Designing a nanobody against a polyhydroxyalkanoic acid system protein

The target is a polyhydroxyalkanoic acid system protein from Hymenobacteraceae: MAKTLQYEGIKPEAFDQMKSKLKSFGLDLRENSGGFSEKGVSGKYNYSPENESLVLDELSVGFPASMMLSLDSLQQRMTEIVVQYGGRPKQ

The starting nanobody, numbered sequentially along its chain, is: QVKLEESGGGLVQAGRSLRLSCAASEHLDNFVAVGWFRQAPGKERESVAVINLYTGRTSYADSVKGRFTISRDNAKKTLYLQMNSLKPEDTAVYYCAAFTPENLLNPSWGQGTQVTVSS

In silico complex, binder last:
């Protein structure tokens, strides 16, 4: 099932640092918006520097990543990274 | 750094079998999962089979289900891929992969072993 996550309070410098952290995890987000697909993990993202907001949409975890990563644990990992860099989930 | 070394590849006629091995430099329990991937000429590397080392669950690409079996021998630090009923489309370099919690989508890779299936 696809999932949407919304975050706010992410300054542009923090988003750049978050991209480096995600790259070490294996997800390469090069621009402010786009898609990713790696080993069964897929999704779309849009970062607005003006609104300091990040939307992750159409998140999915399939084979082979589903053998070691659930959609819920991916969501938890993403939220932890956002909070680490000063952002927060949008209520 | 984890070192992985594949062996057992070769030239084989369609319909025959091969068994690939992957020797790891450390105990398999250090990983979350291990698996086999393959890359045919001009194509991207694709997943073949994965085993979760915490649960023992296995899963396979649809193209190999019923023909390929992943297994392991913890005492020998070795991962296996039994490939039965081989087809020419199984021709590829086969890679062993080890996944850790820190780099789940960026695993350690072996050097690869060539499997060529002739018709």
């Amino acid at each position: 099932m696809a999932k949407t996550l919304q975050y706010e309070g992410i300054k542009p410098e923090a988003f750049d640092q978050m991209k480096s952290k995600l790259k070490s995890f294996g997800l390469d987000l090069r621009e402010n918006s786009g898609g990713f697909s790696e080993k069964g993990v897929s999704g779309k993202y849009n970062y607005s520097p003006e609104n300091e907001s990040l939307v992750l949409d159409e998140l999915s975890v399939g084979f082979p990543a589903s053998m070691m990563l659930s959609l819920d644990s991916l969501q938890q990992r993403m939220t932890e990274i956002v909070v680490q860099y000063g952002g927060r989930p949008k209520q | 750094q984890v070192k992985l070394e594949e062996s057992g590849g070769g030239l084989v006629q369609a319909g025959r079998s091969l068994r690939l091995s992957c020797a790891a430099s450390e105990h398999l329990d250090n990983f979350v999962a291990v698996g086999w991937f393959r890359q045919a000429p001009g194509k991207e590397r694709e997943s073949v089979a994965v085993i979760n080392l915490y649960t023992g669950r296995t899963s396979y690409a649809d193209s190999v289900k019923g023909r390929f079996t992943i297994s392991r021998d913890n005492a020998k630090k070795t991962l296996y891929l039994q490939m039965n009923s081989l087809k020419p489309e199984d021709t590829a370099v086969y890679y062993c992969a080890a996944f850790t919690p820190e780099n789940l989508l960026n695993p350690s890779w072996g050097q690869g072993t060539q499997v060529t299936v002739s018709s």

All structures and changes in binding described here come from computation, not experiment.

Binder Leu105, in CDR3, lies against the target's Phe25, Gly26, Leu27 and Val41, and its backbone hydrogen-bonds to Phe25 and Lys39. What happens with isoleucine in place of Leu105?

Prediction: The variant ranks worse and cannot be placed reliably on the target. Isoleucine is similarly hydrophobic but branches nearer the backbone, so shape probably matters here.

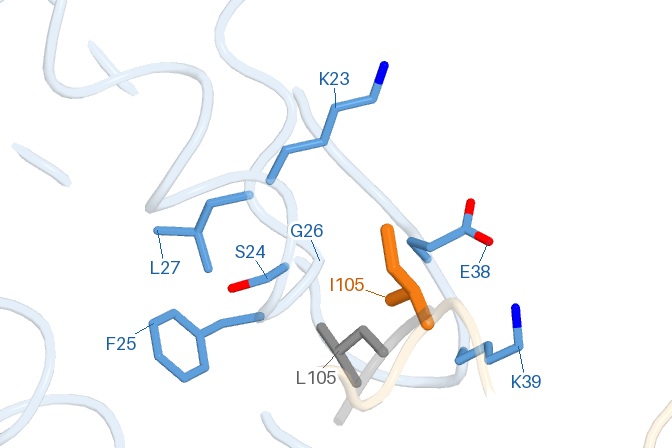
Isoleucine at binder position 105 near target Phe25 and Lys39, with the old side chain gray, the new orange and the target's residues blue. Here and below, any dashes link polar atoms that lie close in one sampled model; some don't hold up in repeat predictions, and the text doesn't count them.

What about the smaller, polar threonine in place of Leu105?

Prediction: It comes out far behind, again with an uncertain binding position. Threonine shares isoleucine's branching and offers less hydrophobic surface, both possible drawbacks.

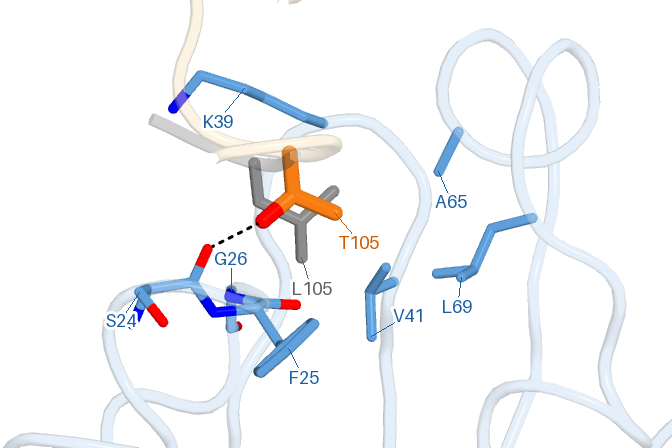
Threonine at binder position 105, with target Phe25, Val41 and Leu69.

Binder Arg57 grazes the target's Met67, and binder Asn103 brushes its Ser24 and Phe25. How does lysine in place of Arg57 fare alongside aspartate in place of Asn103?

Prediction: The pair is predicted to impair binding. Asp103 hydrogen-bonds to Ser24, but binder Leu105 loses its backbone bond to Phe25 and its hold on Gly26 and Leu27, perhaps outweighing the gain.

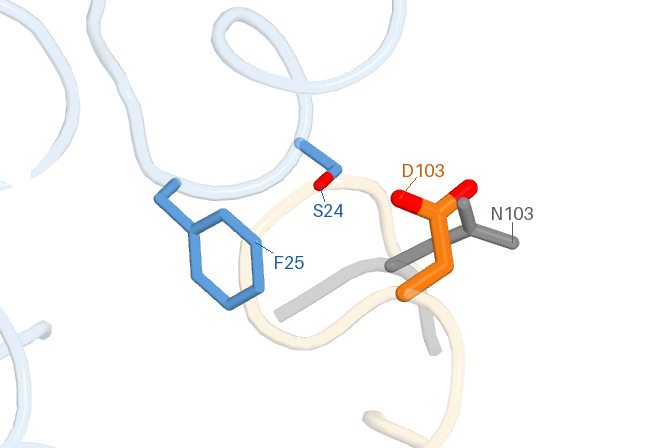
Aspartate at binder position 103, with target Ser24 and Phe25.

Binder Ala33 just reaches the target's Met68, while binder Asn52 hydrogen-bonds to the backbone of target Met67. What follows from serine in place of Ala33 and isoleucine in place of Asn52?

Prediction: This variant ranks far worse, with no dependable model of the complex. Isoleucine's side chain cannot make that hydrogen bond, though either substitution could be responsible.

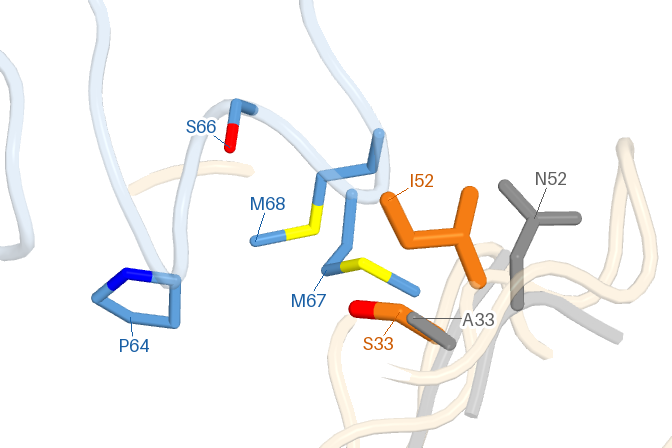
Binder Ser33 and Ile52, overlaid on the parent's pose, near target Met67 and Met68.

Binder Ser59, in CDR2, rests against the target's Phe63 and Met67. How does valine in place of Ser59 do?

Prediction: Valine comes out behind, although it keeps both contacts. Its bulk may crowd these hydrophobic neighbors.

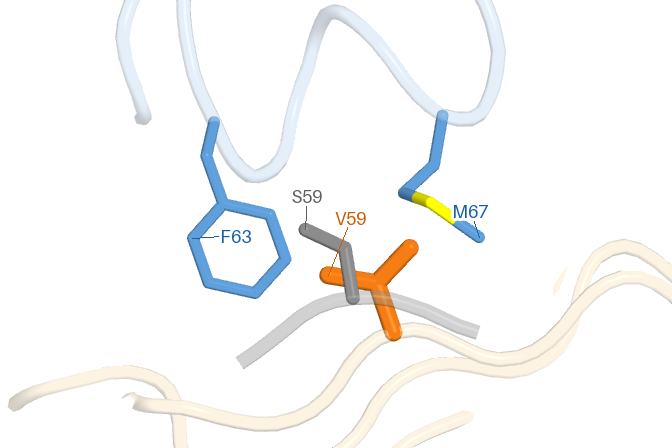
Valine at binder position 59, with target Phe63 and Met67.

And glycine in place of Ser59?

Prediction: Glycine is predicted to improve binding, and this variant becomes the parent sequence for further substitutions. It only skims the target's Phe63 and Met67, suggesting that they benefit from room.

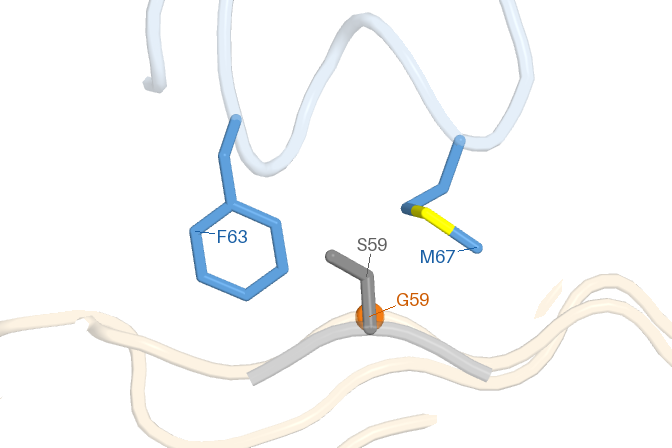
Glycine at binder position 59, with target Phe63 and Met67.

Binder Leu104 nestles among the target's Phe25, Met68 and Leu69. What does asparagine in place of Leu104 do?

Prediction: It ranks worse. Asn104 keeps Phe25 and hydrogen-bonds to target Arg77, but leaves Met68 and Leu69, while binder Leu105 shifts its backbone bond from Phe25 to Ser24. A polar amide seems a poor match for this oily patch.

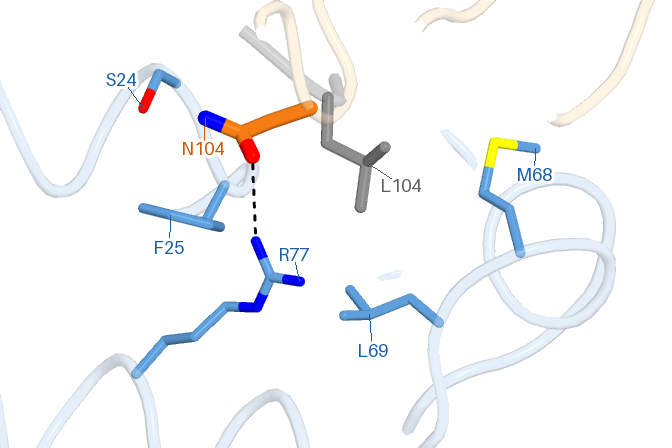
Asparagine at binder position 104, with target Phe25, Met68, Leu69 and Arg77.

In the parent sequence, Arg57 contacts the target's Met67 and hydrogen-bonds to its Ser66 backbone, while Asn106 skirts target Lys23 through Gly26. What comes of lysine in place of Arg57 with glycine in place of Asn106?

Prediction: Together they are predicted to diminish binding. Lys57 lacks the Ser66 bond, and binder Leu104 loses target Leu69. Glycine might also loosen CDR3, but the effects cannot be separated.

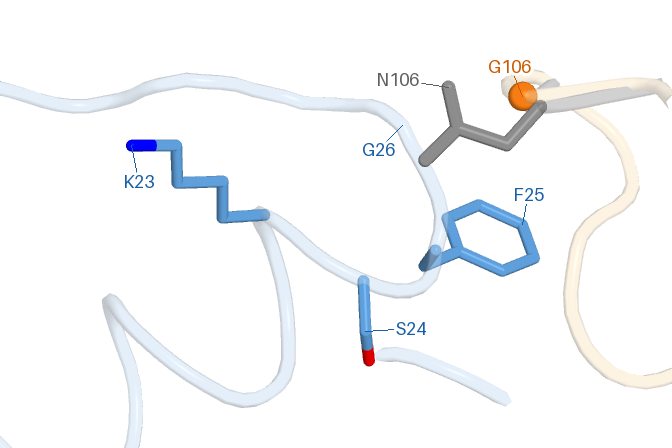
Glycine at binder position 106, with target Lys23 through Gly26.

Binder Ala33, in CDR1, makes only glancing contact with the target's Met68. How does glycine in place of Ala33 compare?

Prediction: It comes out ahead and becomes the parent sequence. Binder Val50 trades target Phe63 for Met68, while binder Arg57 eases off Met67. Removing the methyl group may let Met68 settle closer.

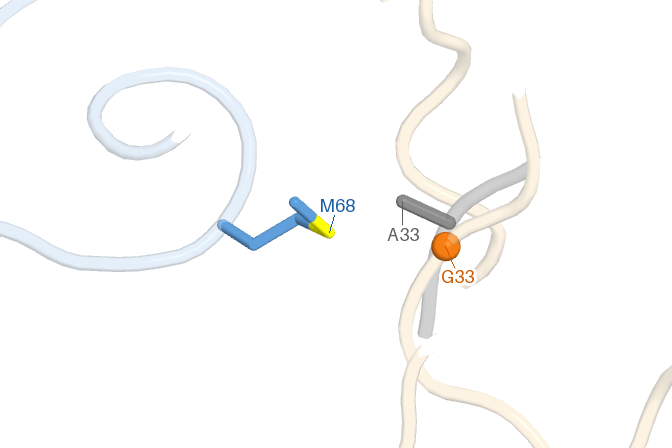
Glycine at binder position 33, with target Met68.

Binder Leu104 still spans the target's Phe25, Met68 and Leu69. What is the effect of valine in place of Leu104?

Prediction: The variant ranks worse. Valine retains only Met68, and binder Leu105 loses its backbone bond to Phe25. The shorter side chain apparently cannot bridge the patch.

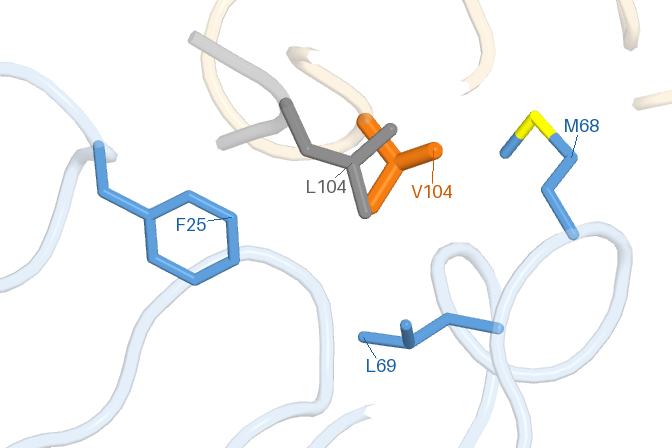
Valine at binder position 104, with target Phe25, Met68 and Leu69.

Alongside its earlier contacts, binder Leu105 now touches the target's Glu38. How does serine in place of Leu105 perform?

Prediction: Serine is predicted to impair binding. It hydrogen-bonds to the target's backbone at Lys23, Ser24 and Gly26, but gives up leucine's packing, and binder Pro107 and Trp109 leave target Lys39. The new bonds evidently do not replace a hydrophobic anchor.

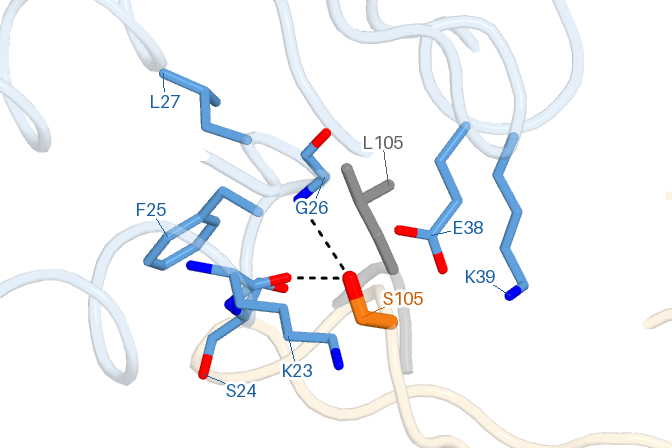
Serine at binder position 105, with target Lys23 through Leu27, Glu38 and Lys39.

Binder Gly33 sits lightly by the target's Met68, and the backbone of binder Pro101 hydrogen-bonds to target Arg77. What if proline in place of Gly33 joins leucine in place of Pro101?

Prediction: The pair falls far behind. Pro33 meets Met68, binder Val32 and Val50 lose it, and the Arg77 bond disappears. Crowding at 33, a less rigid CDR3 or both could explain this.

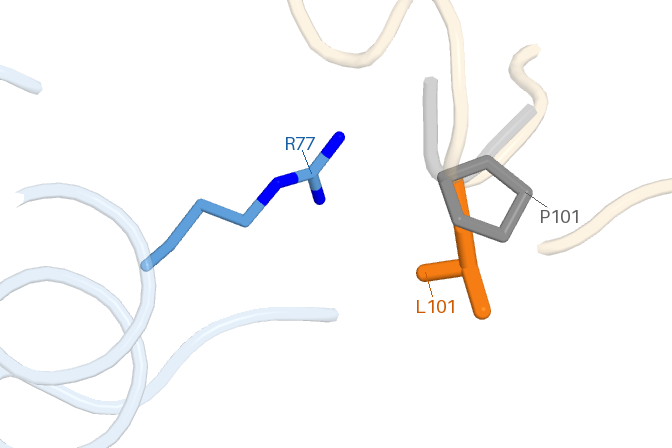
Leucine at binder position 101, with target Arg77.

Returning to the patch of target Phe25, Met68 and Leu69, what happens with phenylalanine in place of binder Leu104?

Prediction: It ranks far worse, despite keeping all these neighbors and adding target Ala65. The contacts do not explain the drop, though the rigid ring may fit awkwardly.

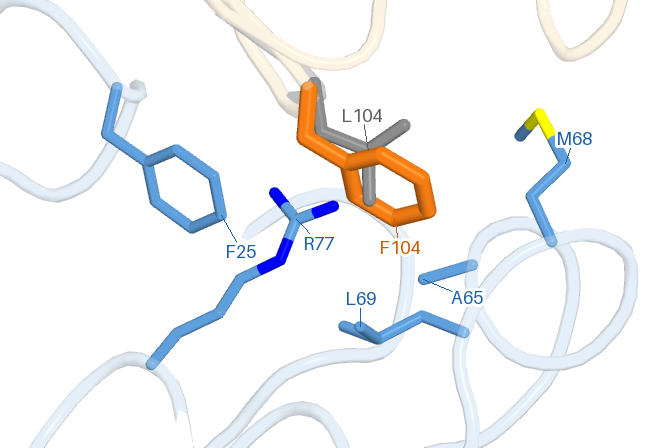
Phenylalanine at binder position 104, with target Phe25, Ala65, Met68 and Leu69.

Binder Leu104 covers that patch, while Asn106 lightly borders the target's Lys23 through Gly26. How does alanine in place of Leu104 fare with threonine in place of Asn106?

Prediction: They are predicted to diminish binding sharply. Ala104 scarcely reaches Met68, and the backbone bonds from binder Pro101 to Arg77 and Leu105 to Phe25 vanish. An underfilled patch is plausible, though threonine may contribute.

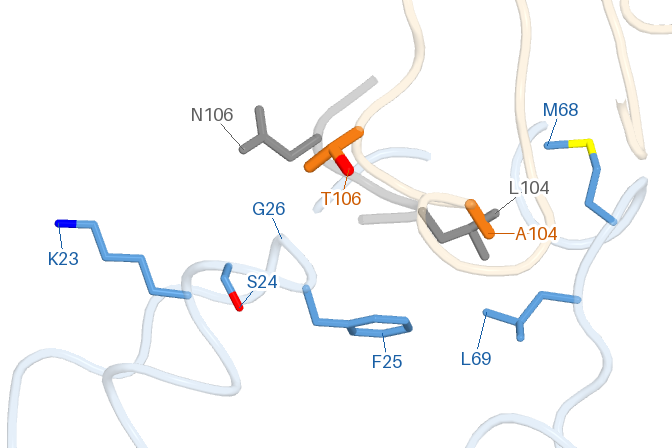
Binder Ala104 and Thr106, with target Phe25, Gly26, Met68 and Leu69.

Binder Pro101 bonds to the target's Arg77, and Leu105 lies between target Phe25 and Val41. What results from leucine in place of Pro101 and glycine in place of Leu105?

Prediction: This variant comes out far behind. The Arg77 bond goes, and Gly105 makes only a backbone bond to target Ser24. CDR3 probably misses both rigidity and hydrophobic bulk.

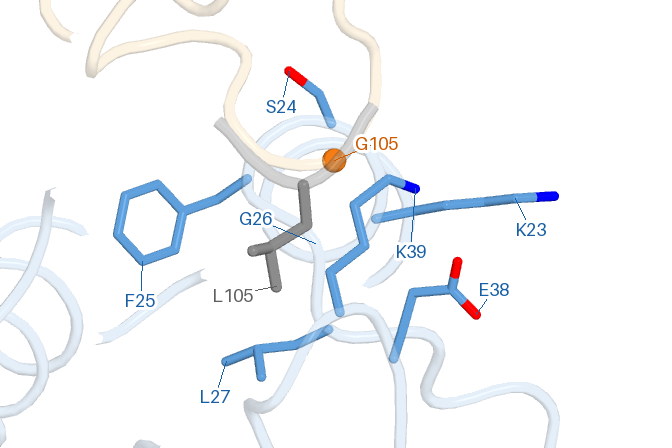
Glycine at binder position 105, with target Ser24, Phe25 and Lys39.

Binder Leu53 has no consistent target contact, and Asn103 merely brushes the target's Ser24 and Phe25. What about threonine in place of Leu53 with arginine in place of Asn103?

Prediction: The pair is predicted to boost binding and passes into the parent sequence. The contacts stay much the same, so they neither explain the gain nor show which substitution supplies it.

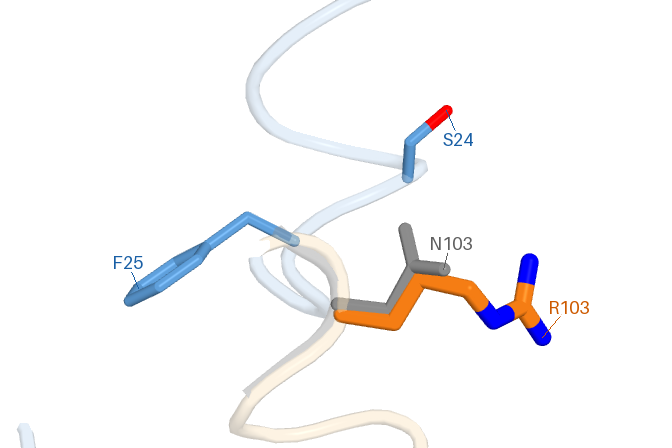
Arginine at binder position 103, with target Ser24 and Phe25.

Binder Gly59 skims the target's Phe63 and Met67, and Asn106 edges its Lys23 through Gly26. How does tyrosine in place of Gly59 do with glycine in place of Asn106?

Prediction: The variant ranks far worse, and its placement is unreliable. Tyrosine may be too large for position 59, but Gly106 also appeared in an earlier variant that fell behind.

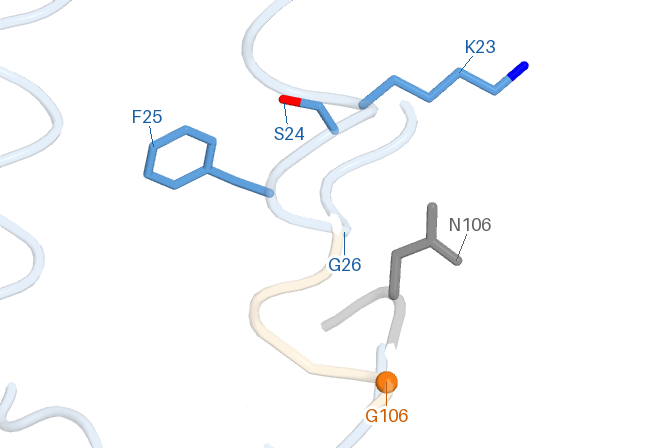
Glycine at binder position 106, with target Lys23 through Gly26.

At that same spot beside the target's Phe63 and Met67, what does alanine in place of binder Gly59 do?

Prediction: It ranks about level, so glycine stays. Alanine contacts both residues more closely, while binder Val50 loses target Met68. There seems to be room for a methyl group.

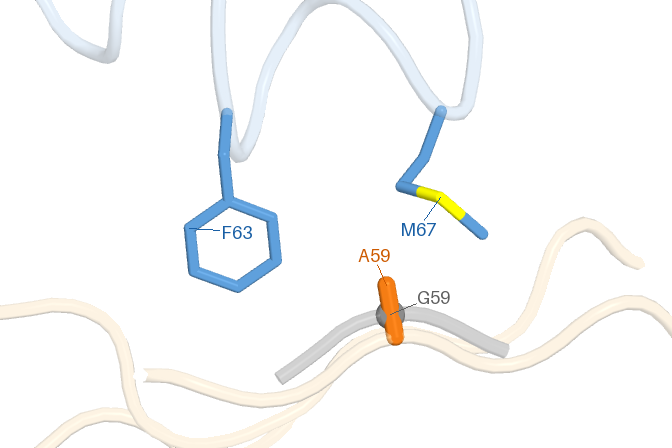
Alanine at binder position 59, with target Phe63 and Met67.

The best design carries Gly33, Thr53, Gly59 and Arg103, and ranks far better than the start, with a confidently predicted interface: QVKLEESGGGLVQAGRSLRLSCAASEHLDNFVGVGWFRQAPGKERESVAVINTYTGRTGYADSVKGRFTISRDNAKKTLYLQMNSLKPEDTAVYYCAAFTPERLLNPSWGQGTQVTVSS

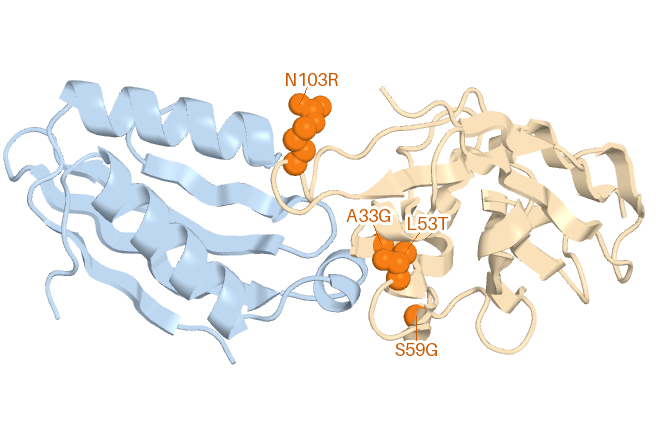
The final complex, with the target pale blue, the binder pale orange and the changed side chains as orange spheres.

What does this target want from a binder? The predictions favor leucine at binder position 104, against target Phe25, Met68 and Leu69, and at 105, against target Phe25 through Leu27, Glu38 and Val41. Every replacement tried at either position falls behind, even when it adds hydrogen bonds.

The favored design also keeps binder Asn52 bonded to the target's Met67 backbone and Pro101 to its Arg77, though neither is tested alone. Binder Val32, Val50, Arg57 and Phe99 surround target Met67 and Met68, while Phe37, Ser47, Pro107 and Trp109 cover target Phe63, Pro64 and Lys39.

Elsewhere the predictions favor small residues, with glycine at binder position 33 and glycine or alanine at 59, and they support Thr53 and Arg103 as a pair. They argue against adding bulk beside the target's Phe63 and Met67, and against trading the leucines' fit for polar contacts.